# Design review: a minibinder for a Chloroflexota antibiotic biosynthesis monooxygenase

The target was an antibiotic biosynthesis monooxygenase from Chloroflexota, and the starting design was a 72-residue minibinder.

Target sequence: MTVTRIGETQAKPETANSLRNFLLSIIPMIKSSQGCESVILYQSHDDPTKFTMIEVWDNIESHQASVKNIPPEMLTEIRPLLASAPTGGYYTGVDQP

Starting design: MSEELKQILKNQLKAYLKLMPPDSEEVEFAVKFLKNQAAGVTKEDMKEVIREVAEEVGEKKRKKLEEVLEML

Predicted starting complex, target first:
Amino acid sequence: MTVTRIGETQAKPETANSLRNFLLSIIPMIKSSQGCESVILYQSHDDPTKFTMIEVWDNIESHQASVKNIPPEMLTEIRPLLASAPTGGYYTGVDQP
Amino acid sequence: MSEELKQILKNQLKAYLKLMPPDSEEVEFAVKFLKNQAAGVTKEDMKEVIREVAEEVGEKKRKKLEEVLEML
């Protein structure tokens, strides 16, 4: 059963374009991770500094294990672009009536 | 938390800490960033990771990690 990871980031007013480009640049790494099925990036229409990344993974364990593939330098590169710490969580689909 | 995931998180936290000064205020951000990367890890599990890393790093980083641990 797959799981959906929904992550949110918030740029500073002056770094929205830089954060967008940075997030686009890491998508190939995420997509290549074992167990990653898809990655889609959205920018909020109402607030262009807000971004939502929606990822589908085979399971939670595959997403958690992908941490080992993240270059530590990503932290120092993204930090100055962010107004606040990113947030995120796991979701599963619900059947609709 | 599996021992495998714990080791992954410990290794990543240590790698983040190597990129910053020992007493940097960015240590708290690094912990928050890591916890988000491994969403679904409980607060108690993250505290365990922090405690173990604190035993494996230098004194200044250990003290800073202990400060962050008290804030969680």
């Amino acid at each position: 059963m797959t799981v959906t990871r929904i992550g949110e980031t918030q740029a500073k007013p002056e770094t929205a374009n830089s954060l967008r480009n940075f997030l686009l640049s890491i998508i190939p790494m995420i997509k290549s991770s074992q167990g990653c099925e898809s990655v889609i990036l959205y920018q909020s229409h109402d607030d262009p500094t807000k971004f939502t990344m929606i990822e589908v993974w085979d399971n939670i364990e595959s997403h958690q294990a992908s941490v080992k593939n993240i270059p530590p330098e990503m932290l120092t590169e993204i930090r100055p672009l962010l107004a606040s710490a990113p947030t995120g969580g796991y979701y599963t689909g619900v059947d609709q009536p | 938390m599996s021992e495998e995931l714990k080791q992954i998180l410990k290794n990543q936290l240590k790698a983040y800490l190597k990129l910053m000064p020992p007493d940097s205020e960015e240590v708290e951000f690094a912990v928050k960033f890591l916890k988000n990367q491994a969403a679904g890890v409980t607060k108690e599990d993250m505290k365990e990771v922090i405690r173990e890393v604190a035993e494996e790093v230098g004194e200044k980083k250990r003290k800073k990690l202990e400060e962050v641990l008290e804030m969680l």

The binder sat on the target through its first two helices. On helix 1, L5, I8, Q12, A15, Y16 and L19 lay along the target's Q64 to T76 stretch. On helix 2, E26 paired with target R79, F29 and F33 rested around target L75, and N36 hydrogen-bonded to target R5 and G88. All structures and binding effects here were computed, and none was tested experimentally.

## Round 1: P22K

In silico, the P22K variant's affinity improved over the starting design, making it the current lead. Neither proline nor lysine made lasting target contact from this loop. Elsewhere, binder Q12 gained a hydrogen bond to the target's V67 backbone, while binder A39 lost one to target Y90. The benefit was presumably indirect.

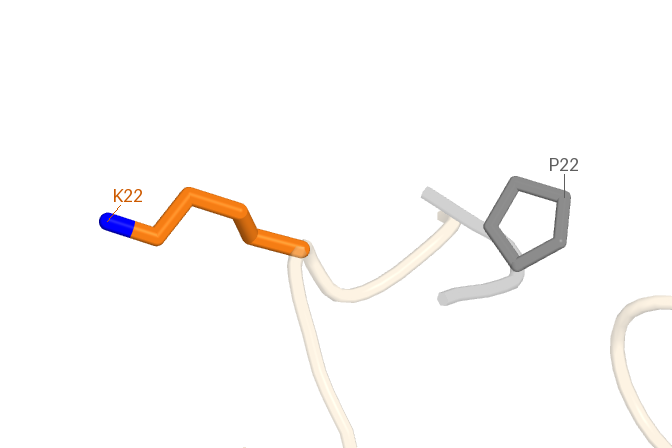
P22K, with the old binder overlaid on the new pose, the old side chain gray and the new orange; target residues, blue in close-ups, are too distant to appear. Here and below, any dashes link polar atoms that lie close in one sampled model; the description keeps to bonds found in a majority of the models.

## Round 2: L34I

Given L34I, the binder was predicted to bind far worse than the current lead. Leucine had only grazed target V67 and L75. Isoleucine settled against L75, but binder N36 lost a hydrogen bond to target R5. A β-branched side chain, less suited to a helix, may have disturbed that nearby anchor.

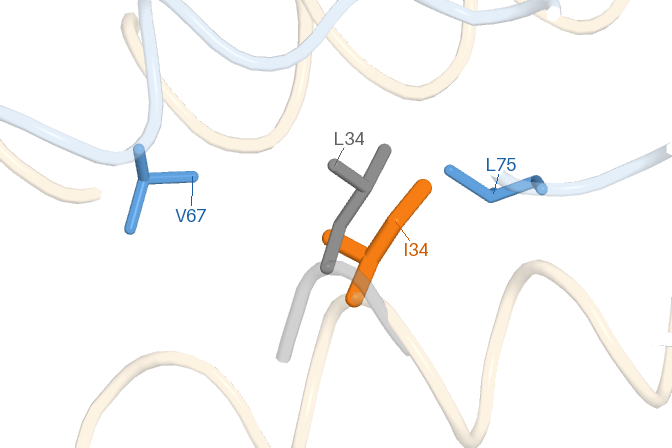
L34I with target V67 and L75.

## Round 3: N36R

The N36R variant was a far worse binder than the current lead in the model. Asparagine's side chain had hydrogen-bonded to target R5 and the G88 backbone. Arginine gave up both, bonded to the target's T87 backbone instead, and brought positive charge close to R5, which probably added repulsion.

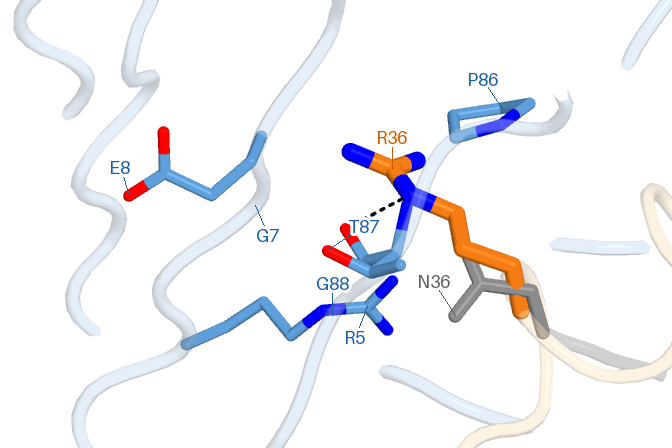
N36R with target R5, P86, T87 and G88.

## Round 4: I8L

I8L was computed to be roughly affinity-neutral and was not kept. Leucine lay against target A65, V67 and K68 just as isoleucine had, suggesting that either hydrophobic shape fitted. Added contacts from binder Q37 and A38 brought no evident advantage.

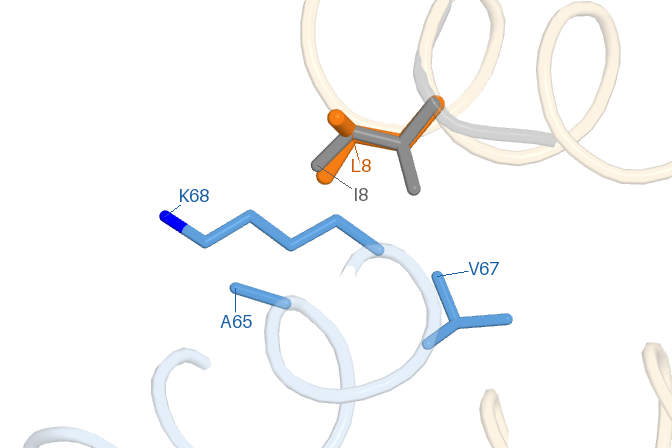
I8L with target A65, V67 and K68.

## Round 5: Q37R

Under Q37R, predicted binding was better, and this variant became the current lead. Glutamine had touched target I70 and made a backbone hydrogen bond with H63. Arginine kept these, formed a salt bridge with target E55, and added hydrogen bonds to H63 and Y90. It also approached target R5, but the acidic partner apparently outweighed that like charge.

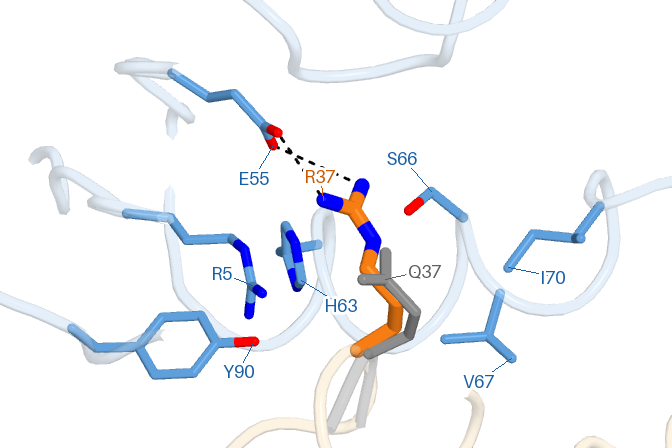
Q37R with target R5, E55, H63, I70 and Y90.

## Round 6: N36H

The N36H variant's modeled affinity declined relative to the current lead. Histidine preserved the hydrogen bonds to target R5 but, like arginine, traded the target's G88 backbone for that of T87. Both results suggested that asparagine's compact amide best bridged R5 and G88.

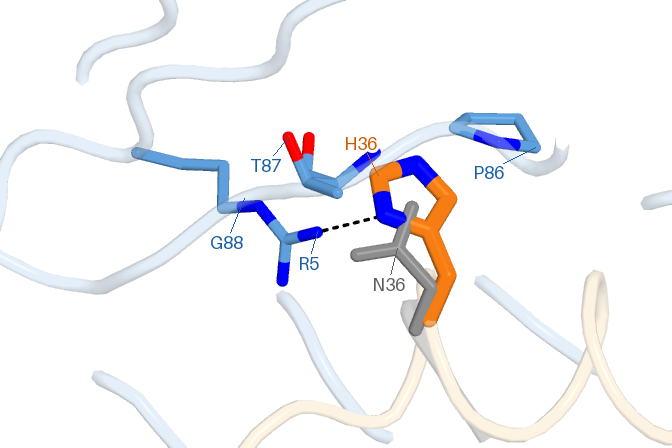
N36H with target R5, P86, T87 and G88.

## Round 7: K32W

With K32W, the binder was expected to bind worse. Tryptophan found only the partner lysine already had, target A85, while binder R37 lost contact with target R5, I70 and Y90. The large ring seemed to have no pocket to fill.

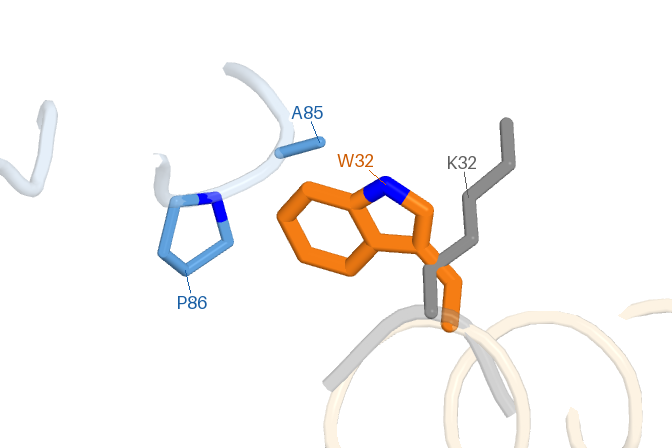
K32W with target A85 and P86.

## Round 8: E70K

The E70K variant was about as good a binder as the current lead by prediction, and was not adopted. This position on binder helix 4 made no persistent target contact with either charge, which probably explained the indifference.

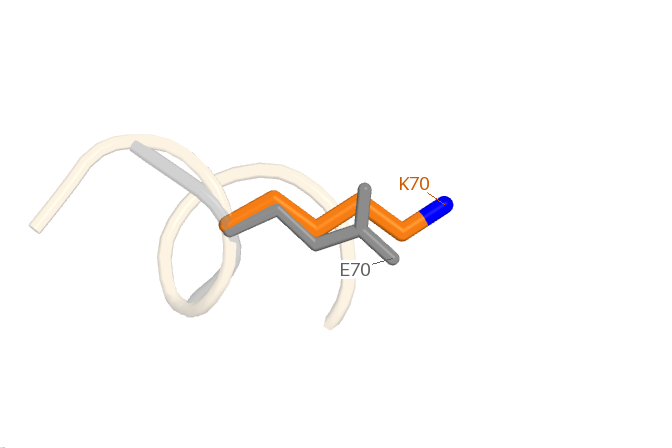
E70K, with no target residue near enough to show.

## Round 9: Y16N

Y16N was predicted to be strongly affinity-reducing. Tyrosine had covered target L75, whereas the shorter, polar asparagine touched P72 instead. Binder F33 also lost contact with target I78. Removing the ring likely loosened the hydrophobic cluster shared by the two binder helices.

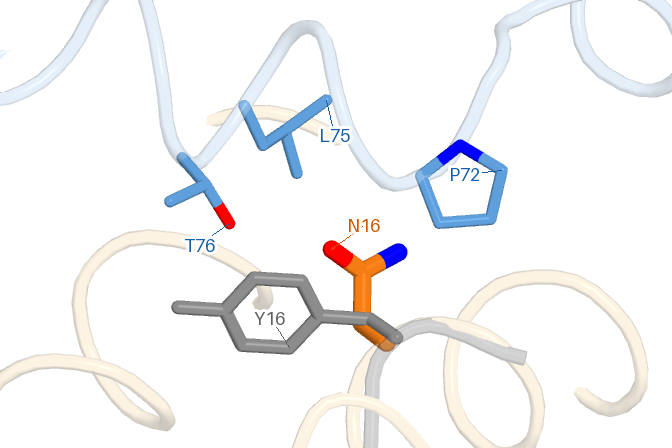
Y16N with target P72, L75 and T76.

## Round 10: E25D

Under E25D, computed binding was essentially unaffected, and the current lead stood. Both acids merely brushed target R79, so shortening the side chain had little to disrupt.

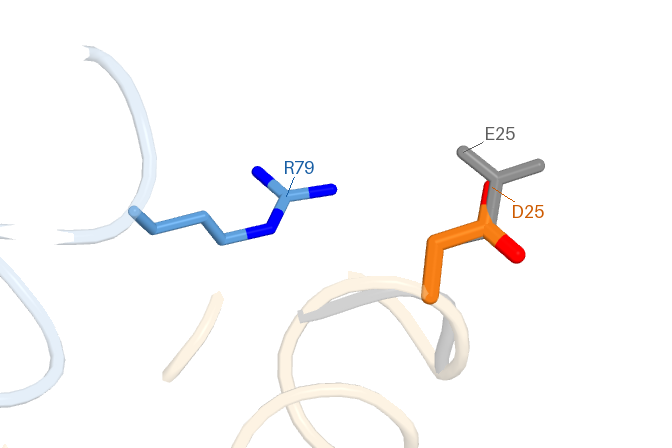
E25D with target R79.

## Round 11: A39L

In silico, the A39L variant's affinity fell below that of the current lead. Leucine retained alanine's backbone hydrogen bond to target Q64 and its contact with Y90, and also reached R5, G88 and G89. Binder R37 stopped resting against target R5. Despite the wider contact, the extra bulk may have crowded this loop.

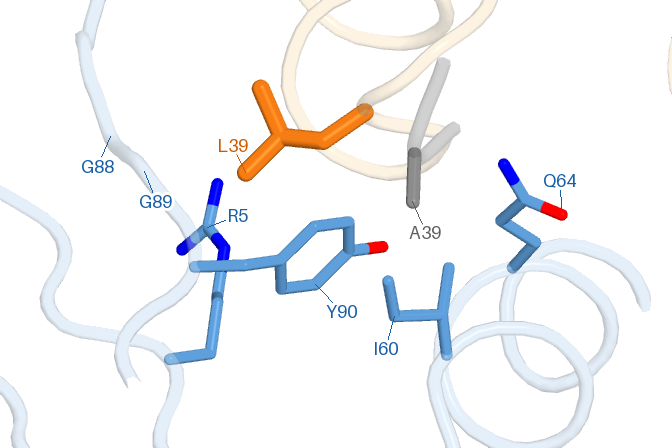
A39L with target R5, Q64, G88, G89 and Y90.

## Round 12: F29E

Given F29E, the binder was expected to bind far worse. Phenylalanine had nestled among target L75, I78, R79 and L82. Glutamate formed a salt bridge with R79 but left the other side chains, and the ion pair apparently could not repay the lost hydrophobic burial.

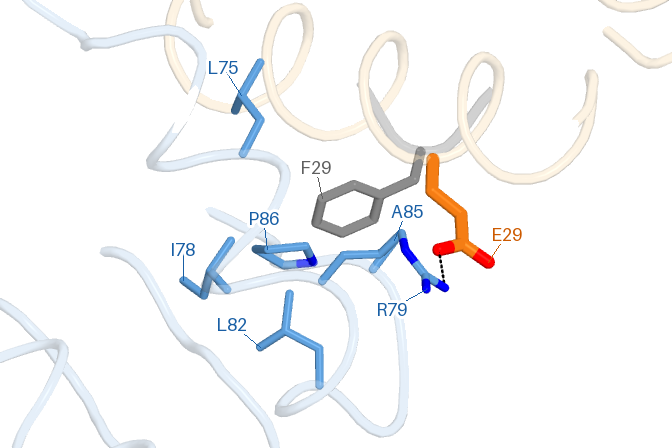
F29E with target L75, I78, R79 and L82.

## Round 13: F29H

The F29H variant was modeled as a worse binder than the current lead. Histidine touched only target R79, and binder E26 lost its salt bridge to that residue. As with glutamate, a polar side chain seemed a poor match for this hydrophobic patch, even when it had a ring.

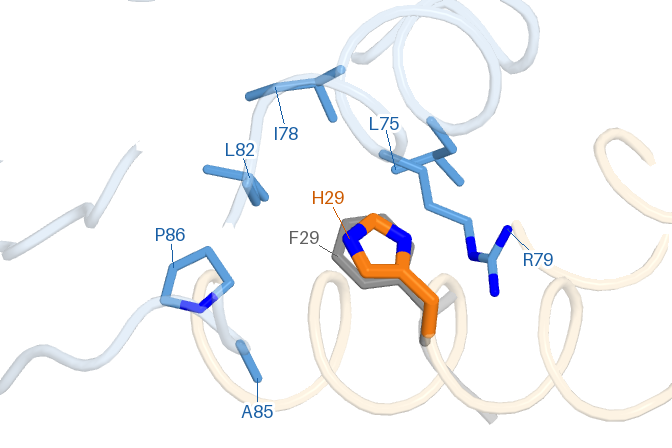
F29H with target L75, I78, R79 and L82.

## Round 14: F33W

F33W was computed to be affinity-reducing. Tryptophan kept phenylalanine's contacts with target M74, L75 and P86 but exchanged I78 for I70, while binder R37 lost contact with target R5, I70 and Y90. The larger ring probably fitted the site less well.

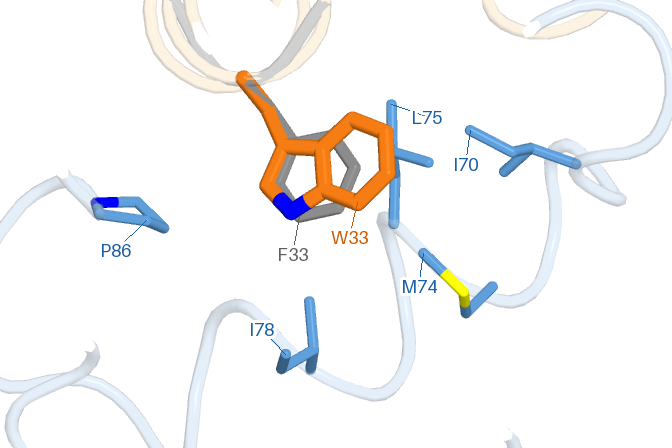
F33W with target I70, M74, L75, I78 and P86.

## Round 15: A39G

Under A39G, predicted binding was better, and the variant became the current lead. Glycine gave up alanine's contact with target Y90 but held the backbone hydrogen bond to Q64. Binder I8, L34 and N36 gained contacts with target A65, L75 and P86, respectively. A smaller, more flexible residue may have let the helices settle.

Binder R37 lost the same contacts as under K32W and F33W, so those losses alone could not explain the earlier declines.

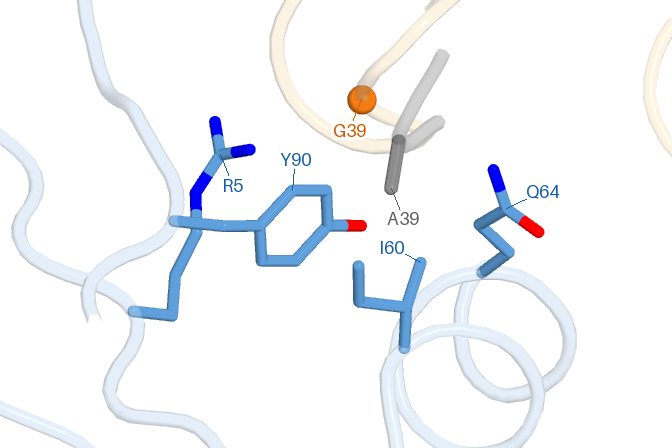
A39G with target R5, I60, Q64 and Y90.

## Round 16: G39P

The G39P variant's predicted affinity declined relative to the current lead. Proline touched target H63 and Y90 but lost the hydrogen bond to Q64, and the contacts gained by binder I8, L34 and N36 disappeared. Its rigid ring and missing backbone NH plausibly worked against it.

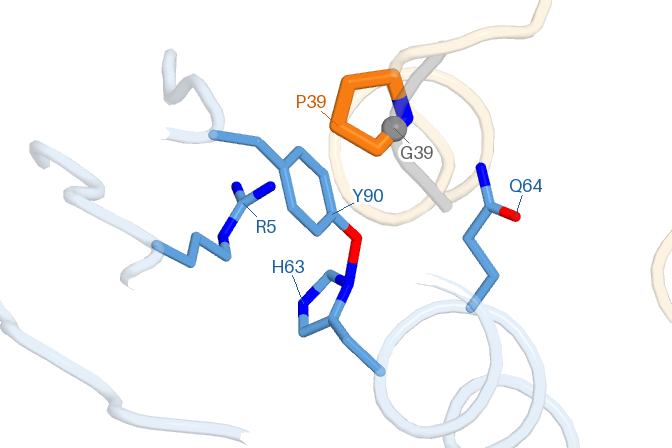
G39P with target H63, Q64 and Y90.

## The final design and what the target wants

The best design carried P22K, Q37R and A39G. It was predicted to bind far better than the starting design, with a confidently modeled interface.

Final design: MSEELKQILKNQLKAYLKLMPKDSEEVEFAVKFLKNRAGGVTKEDMKEVIREVAEEVGEKKRKKLEEVLEML

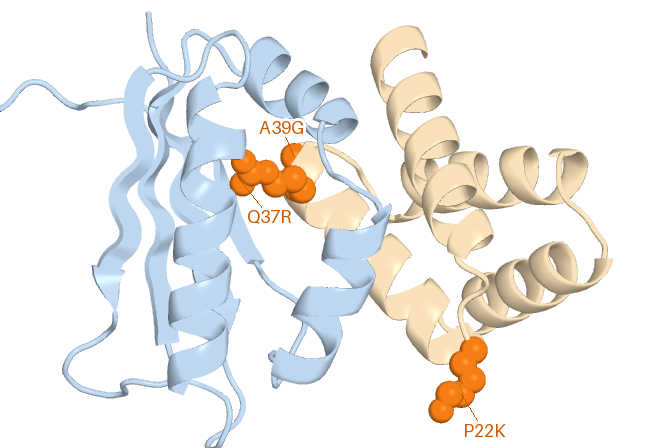
The final complex, with the target pale blue, the binder pale orange and the changed side chains as orange spheres.

The predictions favored aromatic cover over the target's L75, I78 and L82 patch, supplied by binder Y16, F29 and F33. Polar replacements at 16 and 29 fared poorly, as did a larger ring at 33. Beside this patch, binder E26 paired with target R79.

At the polar end of the site, they favored asparagine at binder position 36 to bridge target R5 and G88, arginine at 37 to reach target E55 and H63, and glycine at 39 with its backbone bonded to target Q64. Lysine was preferred to proline at binder position 22, though it made no steady contact, and the changes tried at 8, 25 and 70 mattered little.

The models also argued against tryptophan at binder position 32, isoleucine at 34, larger side chains at 36, and bulk or rigidity at 39. Touching more of the target was no guarantee of better predicted binding.